# Substitutions at the interface between a nanobody and a Bacteroidales phosphohydrolase

The target was a phosphohydrolase from Bacteroidales, or possibly one domain of that protein.

Target sequence: MTKIVYAAGSVAHKLHTGQMDKGGNDYFESHLLKVASRGFDWKEKVVGFLHDASEDCDVTVEDVLRMLDAEISKVVENPEENWWEEWMEDIDVYPCEVTHSITDEEREELKNALNLLNHHTASSREEYIAHISENRLALRVKMHDLENNMDLTRIPQPTAKDFARVERYRREYEFLTNALHNCVSG

The site comprised the target's helical residues Lys14, Leu15, Asp63, Arg66 and Met67, among others, and loop residues including Cys57, Asp58 and Val59. The binder was a 124-residue nanobody. Both chains are numbered sequentially, without an antibody numbering scheme.

Starting nanobody: QVQLQESGGGLVQPGGSLRLSCAASGRTFDILVMGWFRQAPGKGREFVASIFDVLNKTDYTDSVKGRFTISRDNAKNTMYLQMNNLKPEDTATYYCARIRSVRSTRDVSYYDHWGQGTQVTVSS

This is the structural model for those sequences.
């Protein structure tokens, strides 16, 4: 688990190198790390790190998962290698510890959530959010994503378009919150 | 710093073959994607091929598919471009480059370290 979460962070860090957010901040640090840090369990943290990879980079969800597998294997095969990075201190993995390899069922769960979180998988924004609301893992990660994206302090000079976008995010967040509460059995 | 050095260019007849090499030196760890670009006279640099080593995933521009093969030897920190069945329209200066951003592996603007170039001339 700890290896899996750190491996996901390493993959995301590599894929998004040089990418900036709307405010000119490093995308990994200002967005991906923040979204992952809000995750309750290791699956939310992993998906949080990786949720924008196939949308923003020239990789498929399957490519991302293969990079994750390779990253985990590097640590196992070379335990003496210096694997530590400074950003790892900023993420809490102790309450969500899992020390095993990813099972096929877990891999499929990650894959399904990552596919839903790529907006190209839906024909409209409304359909995108609706599909996400039907999958608990995708739903929780999207809520973390929206919480980060609604933070206008990351934008030095917000425009009318920025305010309109955040207002849409607030409505989507409320919809997902209601969907989560209606999921009493799940 | 990363330094890239191309070699293997030359003059060849149509239908011939060349193998280009790109030796990487300096800080070469964590290179995800390397690519080959070419520039014909009066034109910009165009994408030829790329290799995403950890995925063993290659990509080629349409005009070279089936004729060119990109590969990488990590032990030697060297990338190769095997060019077969060369045509006059393949005449160009060929450059190797390292990607800075994986947002697009075909976009020249996302590559930040370039070699000096090697000339390939295909003429009967």
């Amino acid at each position: 688990m700890t290896k899996i979460v750190y491996a996901a962070g390493s993959v995301a860090h590599k894929l998004h190198t040089g990418q900036m957010d709307k405010g000119g901040n490093d995308y990994f640090e200002s967005h991906l790390l923040k979204v992952a840090s809000r995750g309750f369990d290791w699956k939310e943290k992993v998906v949080g790190f990786l949720h924008d990879a196939s949308e923003d980079c020239d990789v498929t969800v399957e490519d991302v998962l293969r990079m994750l597998d390779a990253e985990i294997s590097k640590v196992v095969e070379n335990p003496e290698e210096n694997w530590w990075e400074e950003w790892m201190e900023d993420i809490d993995v102790y309450p969500c510890e899992v020390t095993h390899s990813i099972t096929d069922e877990e891999r499929e769960e990650l894959k399904n959530a990552l596919n839903l979180l790529n907006h190209h998988t839906a024909s409209s924004r409304e359909e995108y959010i609706a599909h996400i609301s039907e999958n608990r893992l995708a739903l929780r990660v999207k809520m973390h994503d929206l919480e980060n994206n609604m933070d206008l302090t990351r934008i030095p000079q917000p425009t009318a378009k920025d305010f309109a976008r955040v207002e849409r995010y607030r409505r989507e967040y409320e919809f997902l919150t209601n969907a989560l509460h209606n999921c009493v059995s799940g | 710093q990363v330094q890239l050095q191309e070699s293997g260019g030359g003059l060849v007849q149509p239908g011939g073959s060349l193998r280009l090499s790109c030796a990487a030196s300096g800080r070469t760890f964590d290179i995800l994607v390397m690519g080959w670009f070419r520039q014909a006279p009066g034109k910009g640099r165009e994408f030829v091929a790329s290799i995403f080593d950890v995925l063993n995933k290659t990509d080629y521009t349409d005009s070279v598919k089936g004729r060119f093969t990109i590969s990488r030897d990590n032990a030697k920190n060297t990338m190769y471009l095997q060019m077969n069945n060369l045509k006059p329209e393949d005449t160009a200066t060929y450059y190797c480059a390292r990607i800075r951003s994986v947002r697009s592996t075909r976009d020249v603007s996302y590559y930040d370290h370039w070699g000096q170039g090697t000339q390939v001339t295909v003429s009967s």

At the start, Leu32 in the nanobody's CDR1 lay against the target's Lys14. In CDR2, Phe52, Val54 and Leu55 gathered around the target's Met67, while Lys57 formed a salt bridge with the target's Asp63. In CDR3, Val102 and Thr105 hydrogen bonded to the target's Asp58, and Arg103 rested against the target's Gln19.

Every structure and binding effect described here was computed, not measured. Each trial made substitutions in the parent, meaning the best nanobody so far, and was judged against it.

## Trial 1: L55V

L55V was predicted to destabilize the complex. The nanobody's Leu55 had spanned Asp63, Arg66 and Met67 on the target helix, and its backbone had hydrogen bonded to Arg66. Valine kept only the Asp63 contact, probably because it is a carbon shorter. A new contact between the binder's Leu32 and the target's Met67 did not compensate.

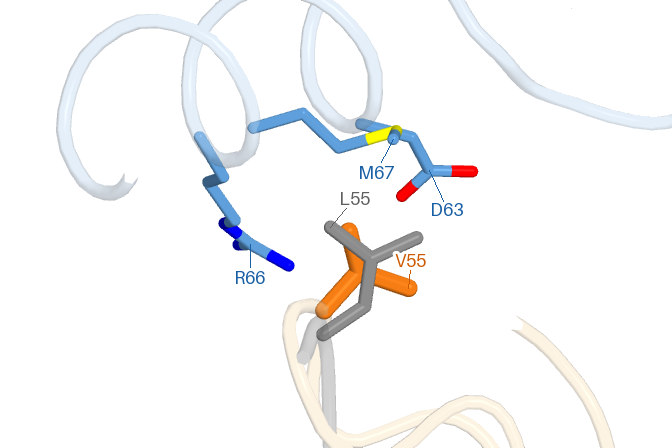
L55V beside the target's Asp63, Arg66 and Met67, with the old side chain gray, the new one orange and target residues blue. These views use one predicted model apiece and draw its polar contacts as dashes; the text goes by what most predictions agree on, which may be fewer bonds.

## Trial 2: F52Y

With F52Y, predicted affinity fell sharply, and the nanobody could no longer be placed reliably on the target. Phe52 had nestled against the target's Val59 and Met67. Tyrosine adds only a hydroxyl, but these nonpolar neighbors may have offered it neither room nor a hydrogen-bonding partner.

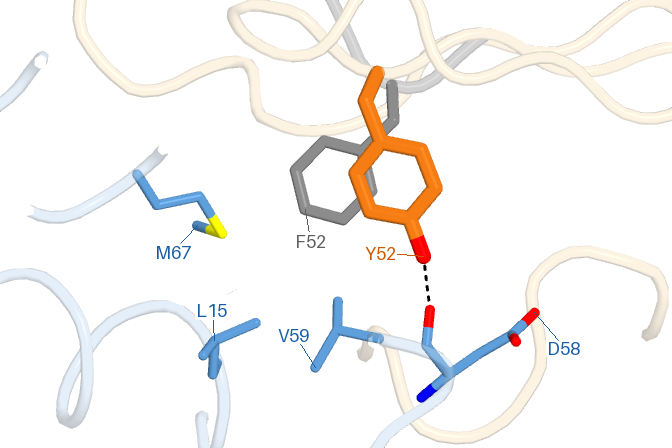
F52Y with the target's Leu15, Val59 and Met67.

## Trial 3: R103P

The predicted effect of R103P was strongly negative, and no dependable binding mode emerged. The nanobody's Arg103 had leaned on the target's Gln19. Proline removes that long, charged side chain and restricts the backbone, which could have disturbed the neighboring CDR3 hydrogen bonds to the target's Asp58.

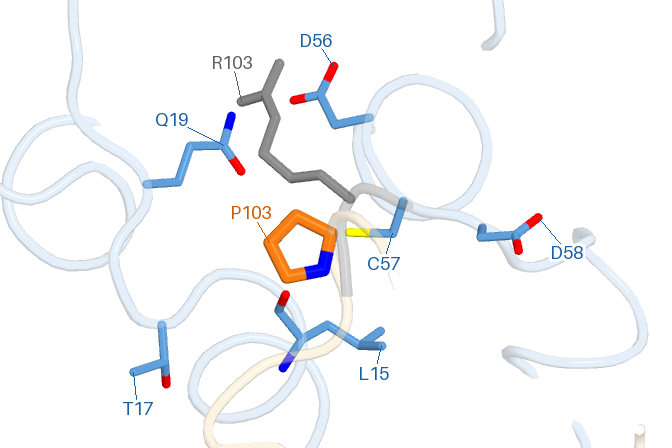
R103P near the target's Gln19, Asp56 and Asp58.

## Trial 4: F52E

F52E greatly reduced predicted binding and left the pose uncertain. It put a carboxylate where the phenyl ring had covered the target's Val59 and Met67. Burying a charge is costly, and together with the tyrosine result this suggested that the patch favored a wholly nonpolar partner.

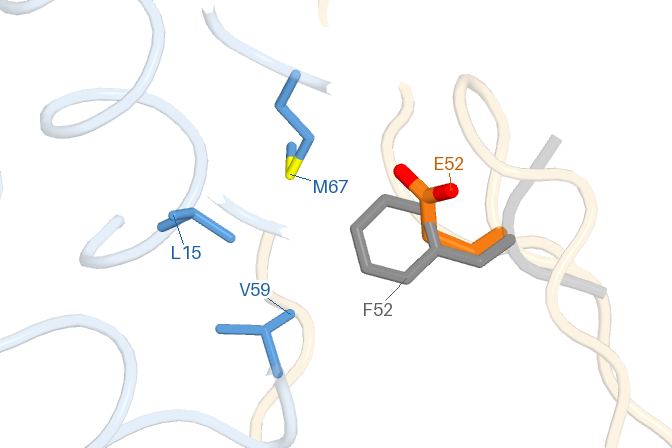
F52E with the target's Leu15, Val59 and Met67.

## Trial 5: V54I and R103N

Together, V54I and R103N were predicted to destabilize the complex severely. Isoleucine enlarged the side chain facing the target's Met67, and asparagine shortened and neutralized the one facing the target's Gln19. The model gave no trustworthy pose, and this trial alone could not separate the two effects.

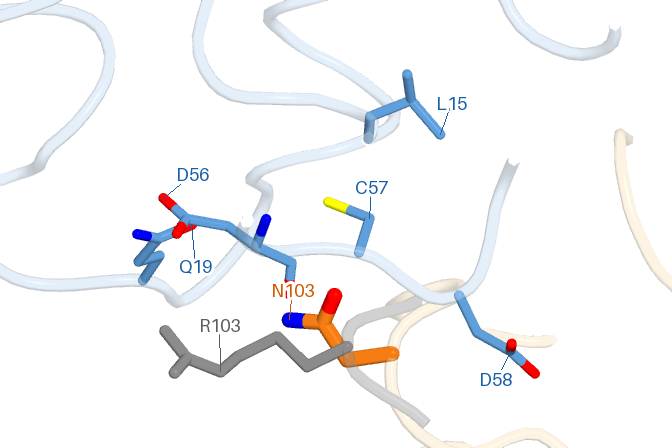
R103N near the target's Gln19, Asp56 and Asp58.

## Trial 6: L32Y, V102P and R103K

Predicted affinity dropped steeply with L32Y, V102P and R103K, and the binding geometry became unreliable. In the parent, Leu32 had met the target's Lys14, Val102 the target's Leu15 and Asp58, and Arg103 the target's Gln19. Added bulk in CDR1 or a stiffer CDR3 might have been responsible, but no single substitution could be blamed.

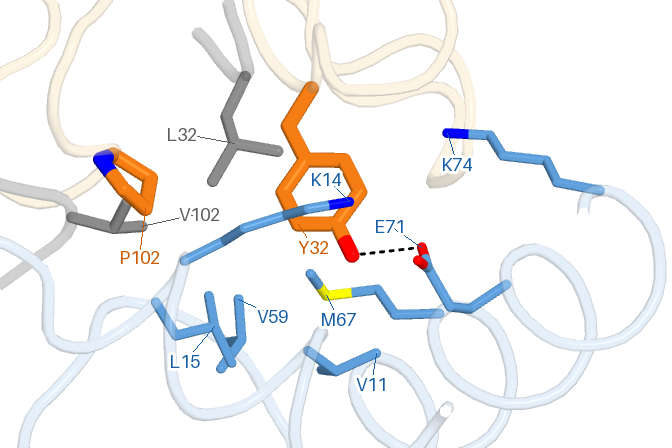
L32Y and V102P with the target's Lys14, Leu15, Val59 and Met67.

## Trial 7: R100K and V102Y

R100K with V102Y improved predicted binding. The nanobody's Val102 had touched the target's Leu15, whereas tyrosine also reached Lys14 and Cys57 and preserved the main-chain hydrogen bond with Asp58. Arg100 had only grazed the target's Thr17 and Gly18, and lysine still grazed Thr17. The broad ring, lying against nonpolar parts of the target's side chains, was the likelier source of the gain, although it was not tested alone. This variant became the parent.

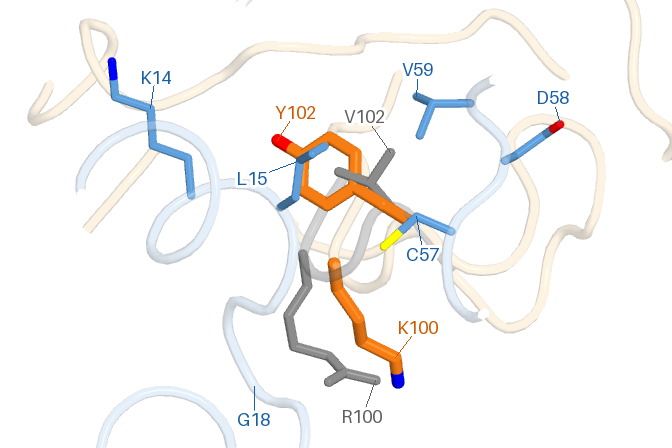
V102Y and R100K with the target's Lys14, Leu15, Gly18 and Cys57.

## Trial 8: L32F, Y102P and S104G

The combination of L32F, Y102P and S104G had a large negative predicted effect. Phe32 lost the leucine's contact with the target's Lys14. Pro102 retained the target's Leu15 and the Asp58 hydrogen bond, but exchanged Lys14 and Cys57 for Val59.

Gly104 gained a backbone hydrogen bond to the target's Asp58, which serine had only brushed, and the binder's Arg103 engaged the target's Thr17, Gln19 and Cys57. These gains apparently could not offset uncovering the target's Lys14 or altering the loop's flexibility.

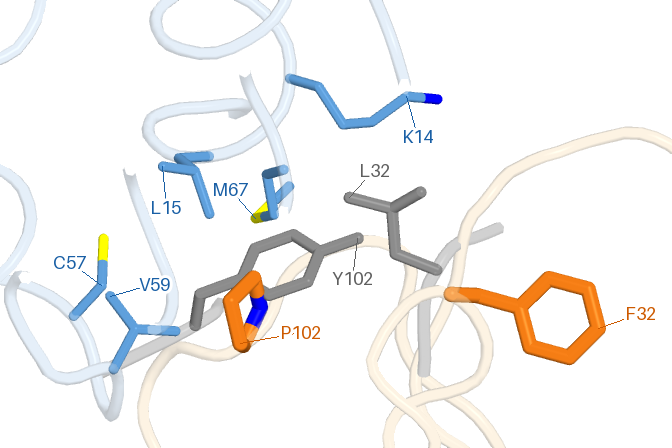
Y102P and L32F with the target's Lys14, Leu15, Cys57 and Val59.

## Trial 9: V54M, Y102F and R103V

Predicted affinity fell when V54M, Y102F and R103V were combined. Met54 pressed against the target's Met67, which valine had only skimmed in this parent, and Phe102 reproduced the tyrosine's contacts. Val103 lost a faint contact with the target's Gln19, and the binder's Phe52 drew away from the target's Val59. These small shifts did not clearly explain the decline.

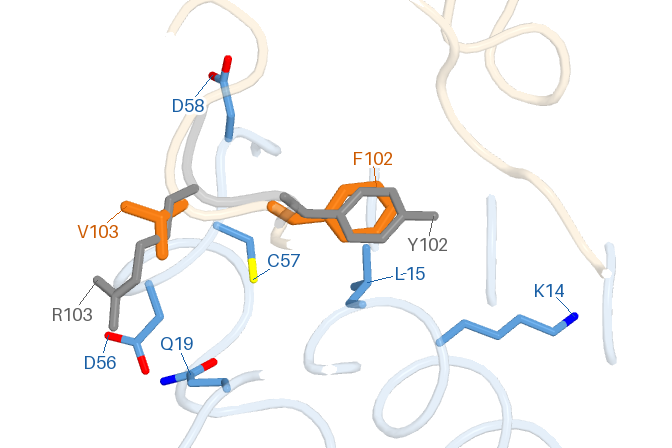
Y102F and R103V with the target's Lys14, Leu15, Gln19 and Cys57.

## Trial 10: L55R

L55R was predicted to destabilize the complex greatly, and no convincing pose remained. Leucine had lain across the target's Asp63, Arg66 and Met67. Although arginine could in principle pair with that aspartate, it probably brought positive charge too near the target's Arg66 and made a poor cover for Met67.

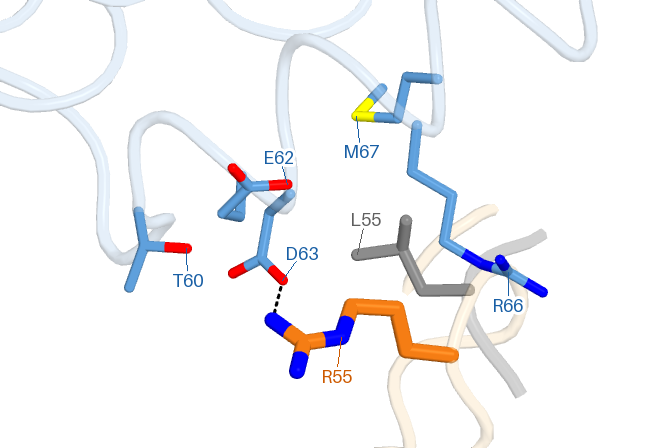
L55R with the target's Asp63, Arg66 and Met67.

## Trial 11: V54A

Predicted binding was reduced by V54A. The nanobody's Val54 had made light contact with the target's Met67 and Ala70, whereas alanine made no consistent contact. Even this peripheral side chain seemed to contribute, perhaps by shielding the edge of the hydrophobic patch.

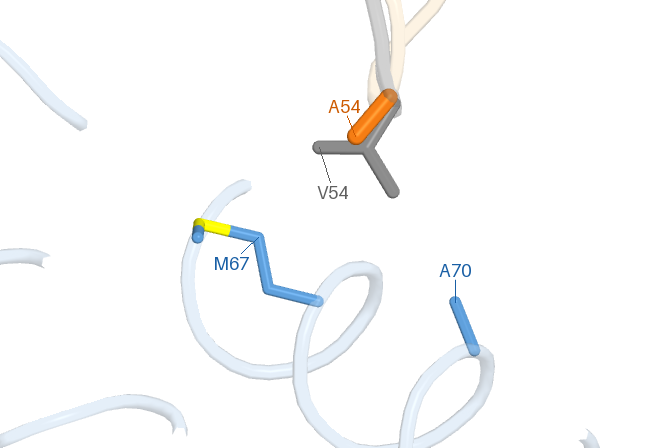
V54A beside the target's Met67 and Ala70.

## Trial 12: L32F, F52L and T105S

L32F, F52L and T105S lowered predicted affinity drastically and left the nanobody without a well-defined pose. They enlarged the side chain at the target's Lys14, removed the ring over the target's Val59 and Met67, and trimmed a methyl group beside the target's Asp58. Each altered an established contact, so any of them could have contributed.

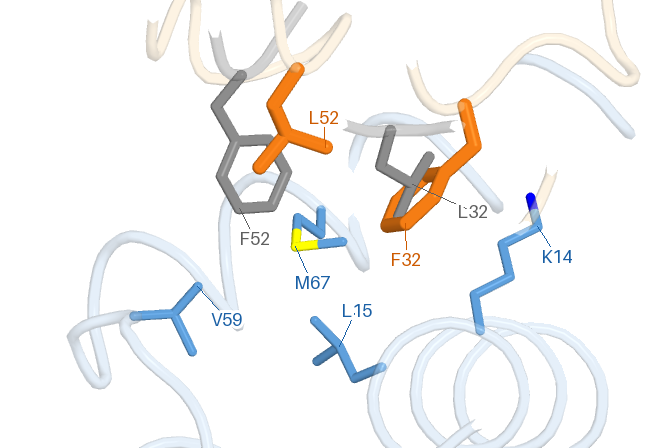
L32F and F52L with the target's Lys14, Val59 and Met67.

## Trial 13: R103S and T105R

The predicted effect of R103S with T105R was negative. Ser103 hydrogen bonded to the backbone of the target's Asp56, where arginine had made only glancing contact. Arg105 formed a salt bridge with the target's Asp58 and a hydrogen bond to its backbone, replacing threonine's hydrogen bonds and close packing. The binder's Lys57 also settled against the target's Asp63. The new polar interactions may not have repaid the cost of displacing water and losing that packing.

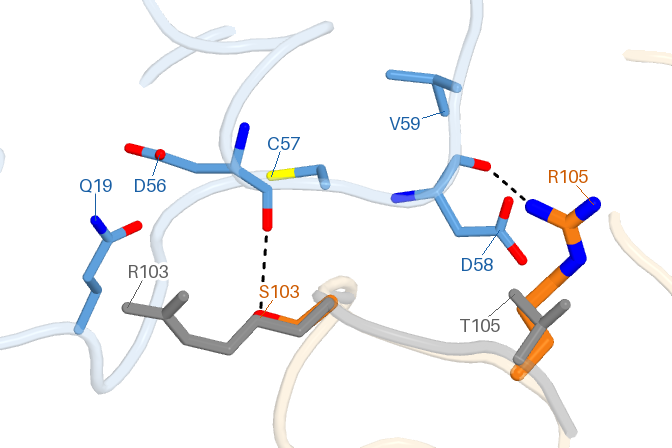
R103S and T105R with the target's Asp56, Cys57 and Asp58.

## Trial 14: R103N

On its own, R103N sharply reduced predicted binding, and the pose again became uncertain. The nanobody's Arg103 had only brushed the target's Gln19, Asp56, Cys57 and Asp58, so contacts did not explain a loss this large. Its charge may have complemented the two aspartates, or asparagine may have changed the loop's preferred shape.

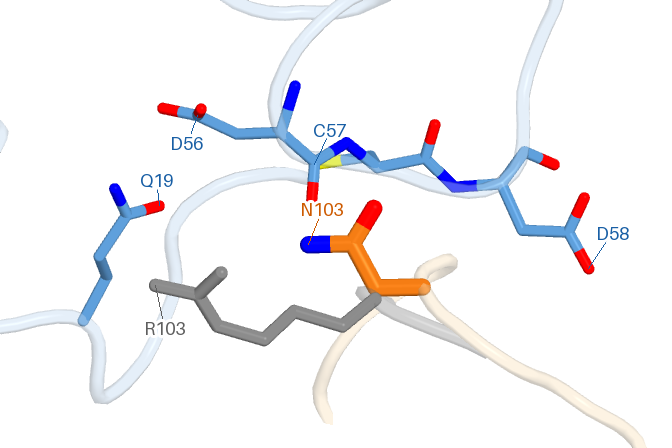
R103N, overlaid on the parent's pose, with the target's Gln19, Asp56 and Asp58.

## Trial 15: L55I

Predicted affinity rose with L55I. Isoleucine kept leucine's contacts with the target's Asp63, Arg66 and Met67, although the backbone hydrogen bond to Arg66 disappeared. The binder's Lys57 moved snugly against the target's Asp63, while its Phe52 lost the target's Val59. Isoleucine branches like valine but is as large as leucine, so nonpolar reach and shape seemed to matter more than the hydrogen bond. The substitution was carried forward.

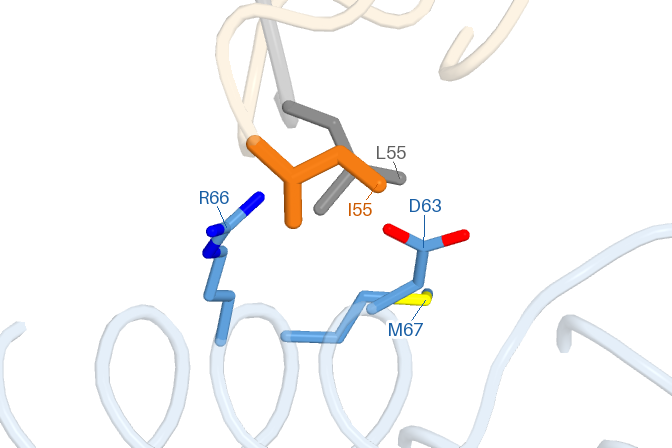
L55I with the target's Asp63, Arg66 and Met67.

## Trial 16: T105S

T105S had a strongly negative predicted effect, with no reliable placement of the nanobody. Thr105 had rested against the target's Asp58 and hydrogen bonded to it through both backbone and side chain. Serine retains the hydroxyl, so the missing methyl group probably mattered, either for packing or for holding the loop in shape.

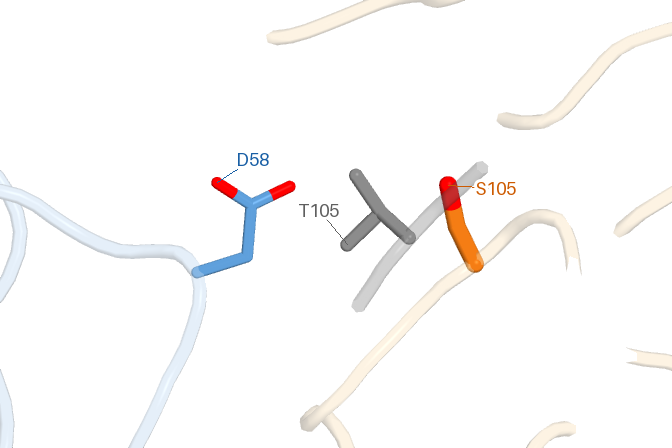
T105S beside the target's Asp58.

## Trial 17: R103K, T105L and S109D

R103K, T105L and S109D were together predicted to stabilize the complex. Leu105 gave up threonine's side-chain hydrogen bond but kept the backbone bond and the packing against the target's Asp58. Lys103 preserved the positive charge and light contacts near the target's Asp56, Cys57 and Asp58. Neither serine nor aspartate at nanobody position 109 contacted the target consistently.

No substitution could be credited alone, but the hydroxyl at position 105 was evidently dispensable in this combination. All three entered the parent.

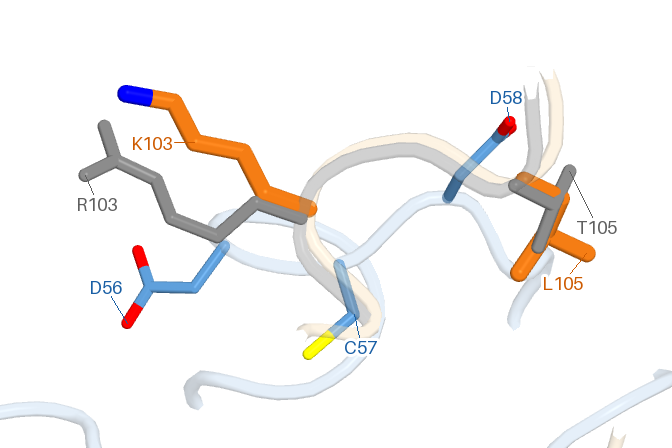
T105L and R103K with the target's Asp56, Cys57 and Asp58.

## Trial 18: L32K, K100H and L105F

With L32K, K100H and L105F, predicted binding was greatly reduced. Lys32 lost the leucine's contact with the target's Lys14, possibly through charge repulsion. His100 still grazed the target's Thr17, and Phe105 kept leucine's interactions with the target's Asp58. The binder's Lys57 gained a hydrogen bond to the backbone of that aspartate. Position 32 showed the clearest loss, although its effect was not isolated.

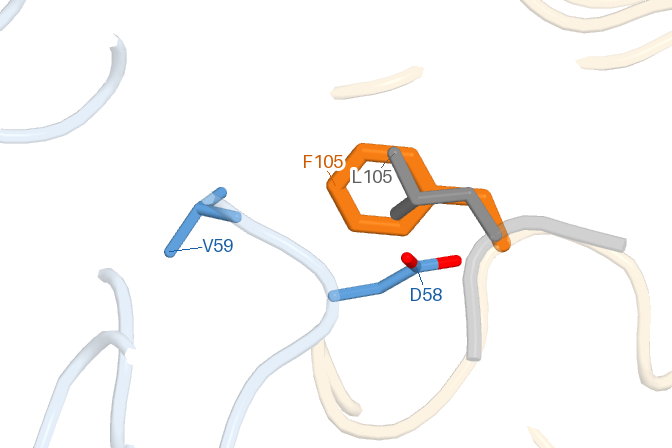
L105F beside the target's Asp58 and Val59.

## The final design

The best design came from trial 17 and carried L55I, R100K, V102Y, R103K, T105L and S109D. Its predicted binding was greatly improved over the start, and its interface was modelled with confidence.

Final nanobody: QVQLQESGGGLVQPGGSLRLSCAASGRTFDILVMGWFRQAPGKGREFVASIFDVINKTDYTDSVKGRFTISRDNAKNTMYLQMNNLKPEDTATYYCARIKSYKSLRDVDYYDHWGQGTQVTVSS

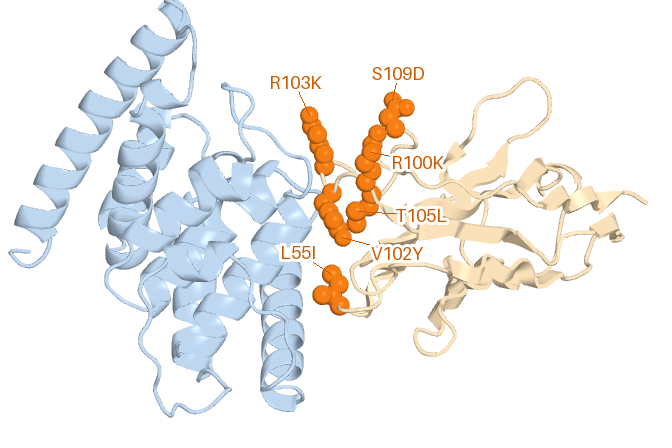
The final complex, with the target pale blue, the nanobody pale orange and side chains that differ from the start shown as orange spheres.

## What the predictions favored at this site

Over the target helix bearing Asp63, Arg66 and Met67, the predictions favored nonpolar side chains of particular sizes. Nanobody position 52 did best with phenylalanine and poorly with tyrosine or glutamate. Position 55 preferred isoleucine to leucine, and both to valine or arginine, while position 54 preferred valine to alanine. The binder's Lys57 supplied a salt bridge to the target's Asp63, but was never varied.

At the target's Lys14 and Leu15, the favored arrangement was Leu32 with an aromatic Tyr102. Every variant that replaced Leu32 with an aromatic residue or lysine fared much worse, though always alongside other substitutions.

The target's Asp58 anchored CDR3 through hydrogen bonds to the nanobody backbone at positions 102 and 105. Position 105 appeared to need some nonpolar bulk, as in leucine or threonine, and serine was strongly disfavored. Position 103 did best with arginine or lysine and poorly with proline or asparagine. Overall, the predictions favored well-fitted nonpolar contacts around these backbone bonds, and extra polar interactions did not rescue variants that had lost packing.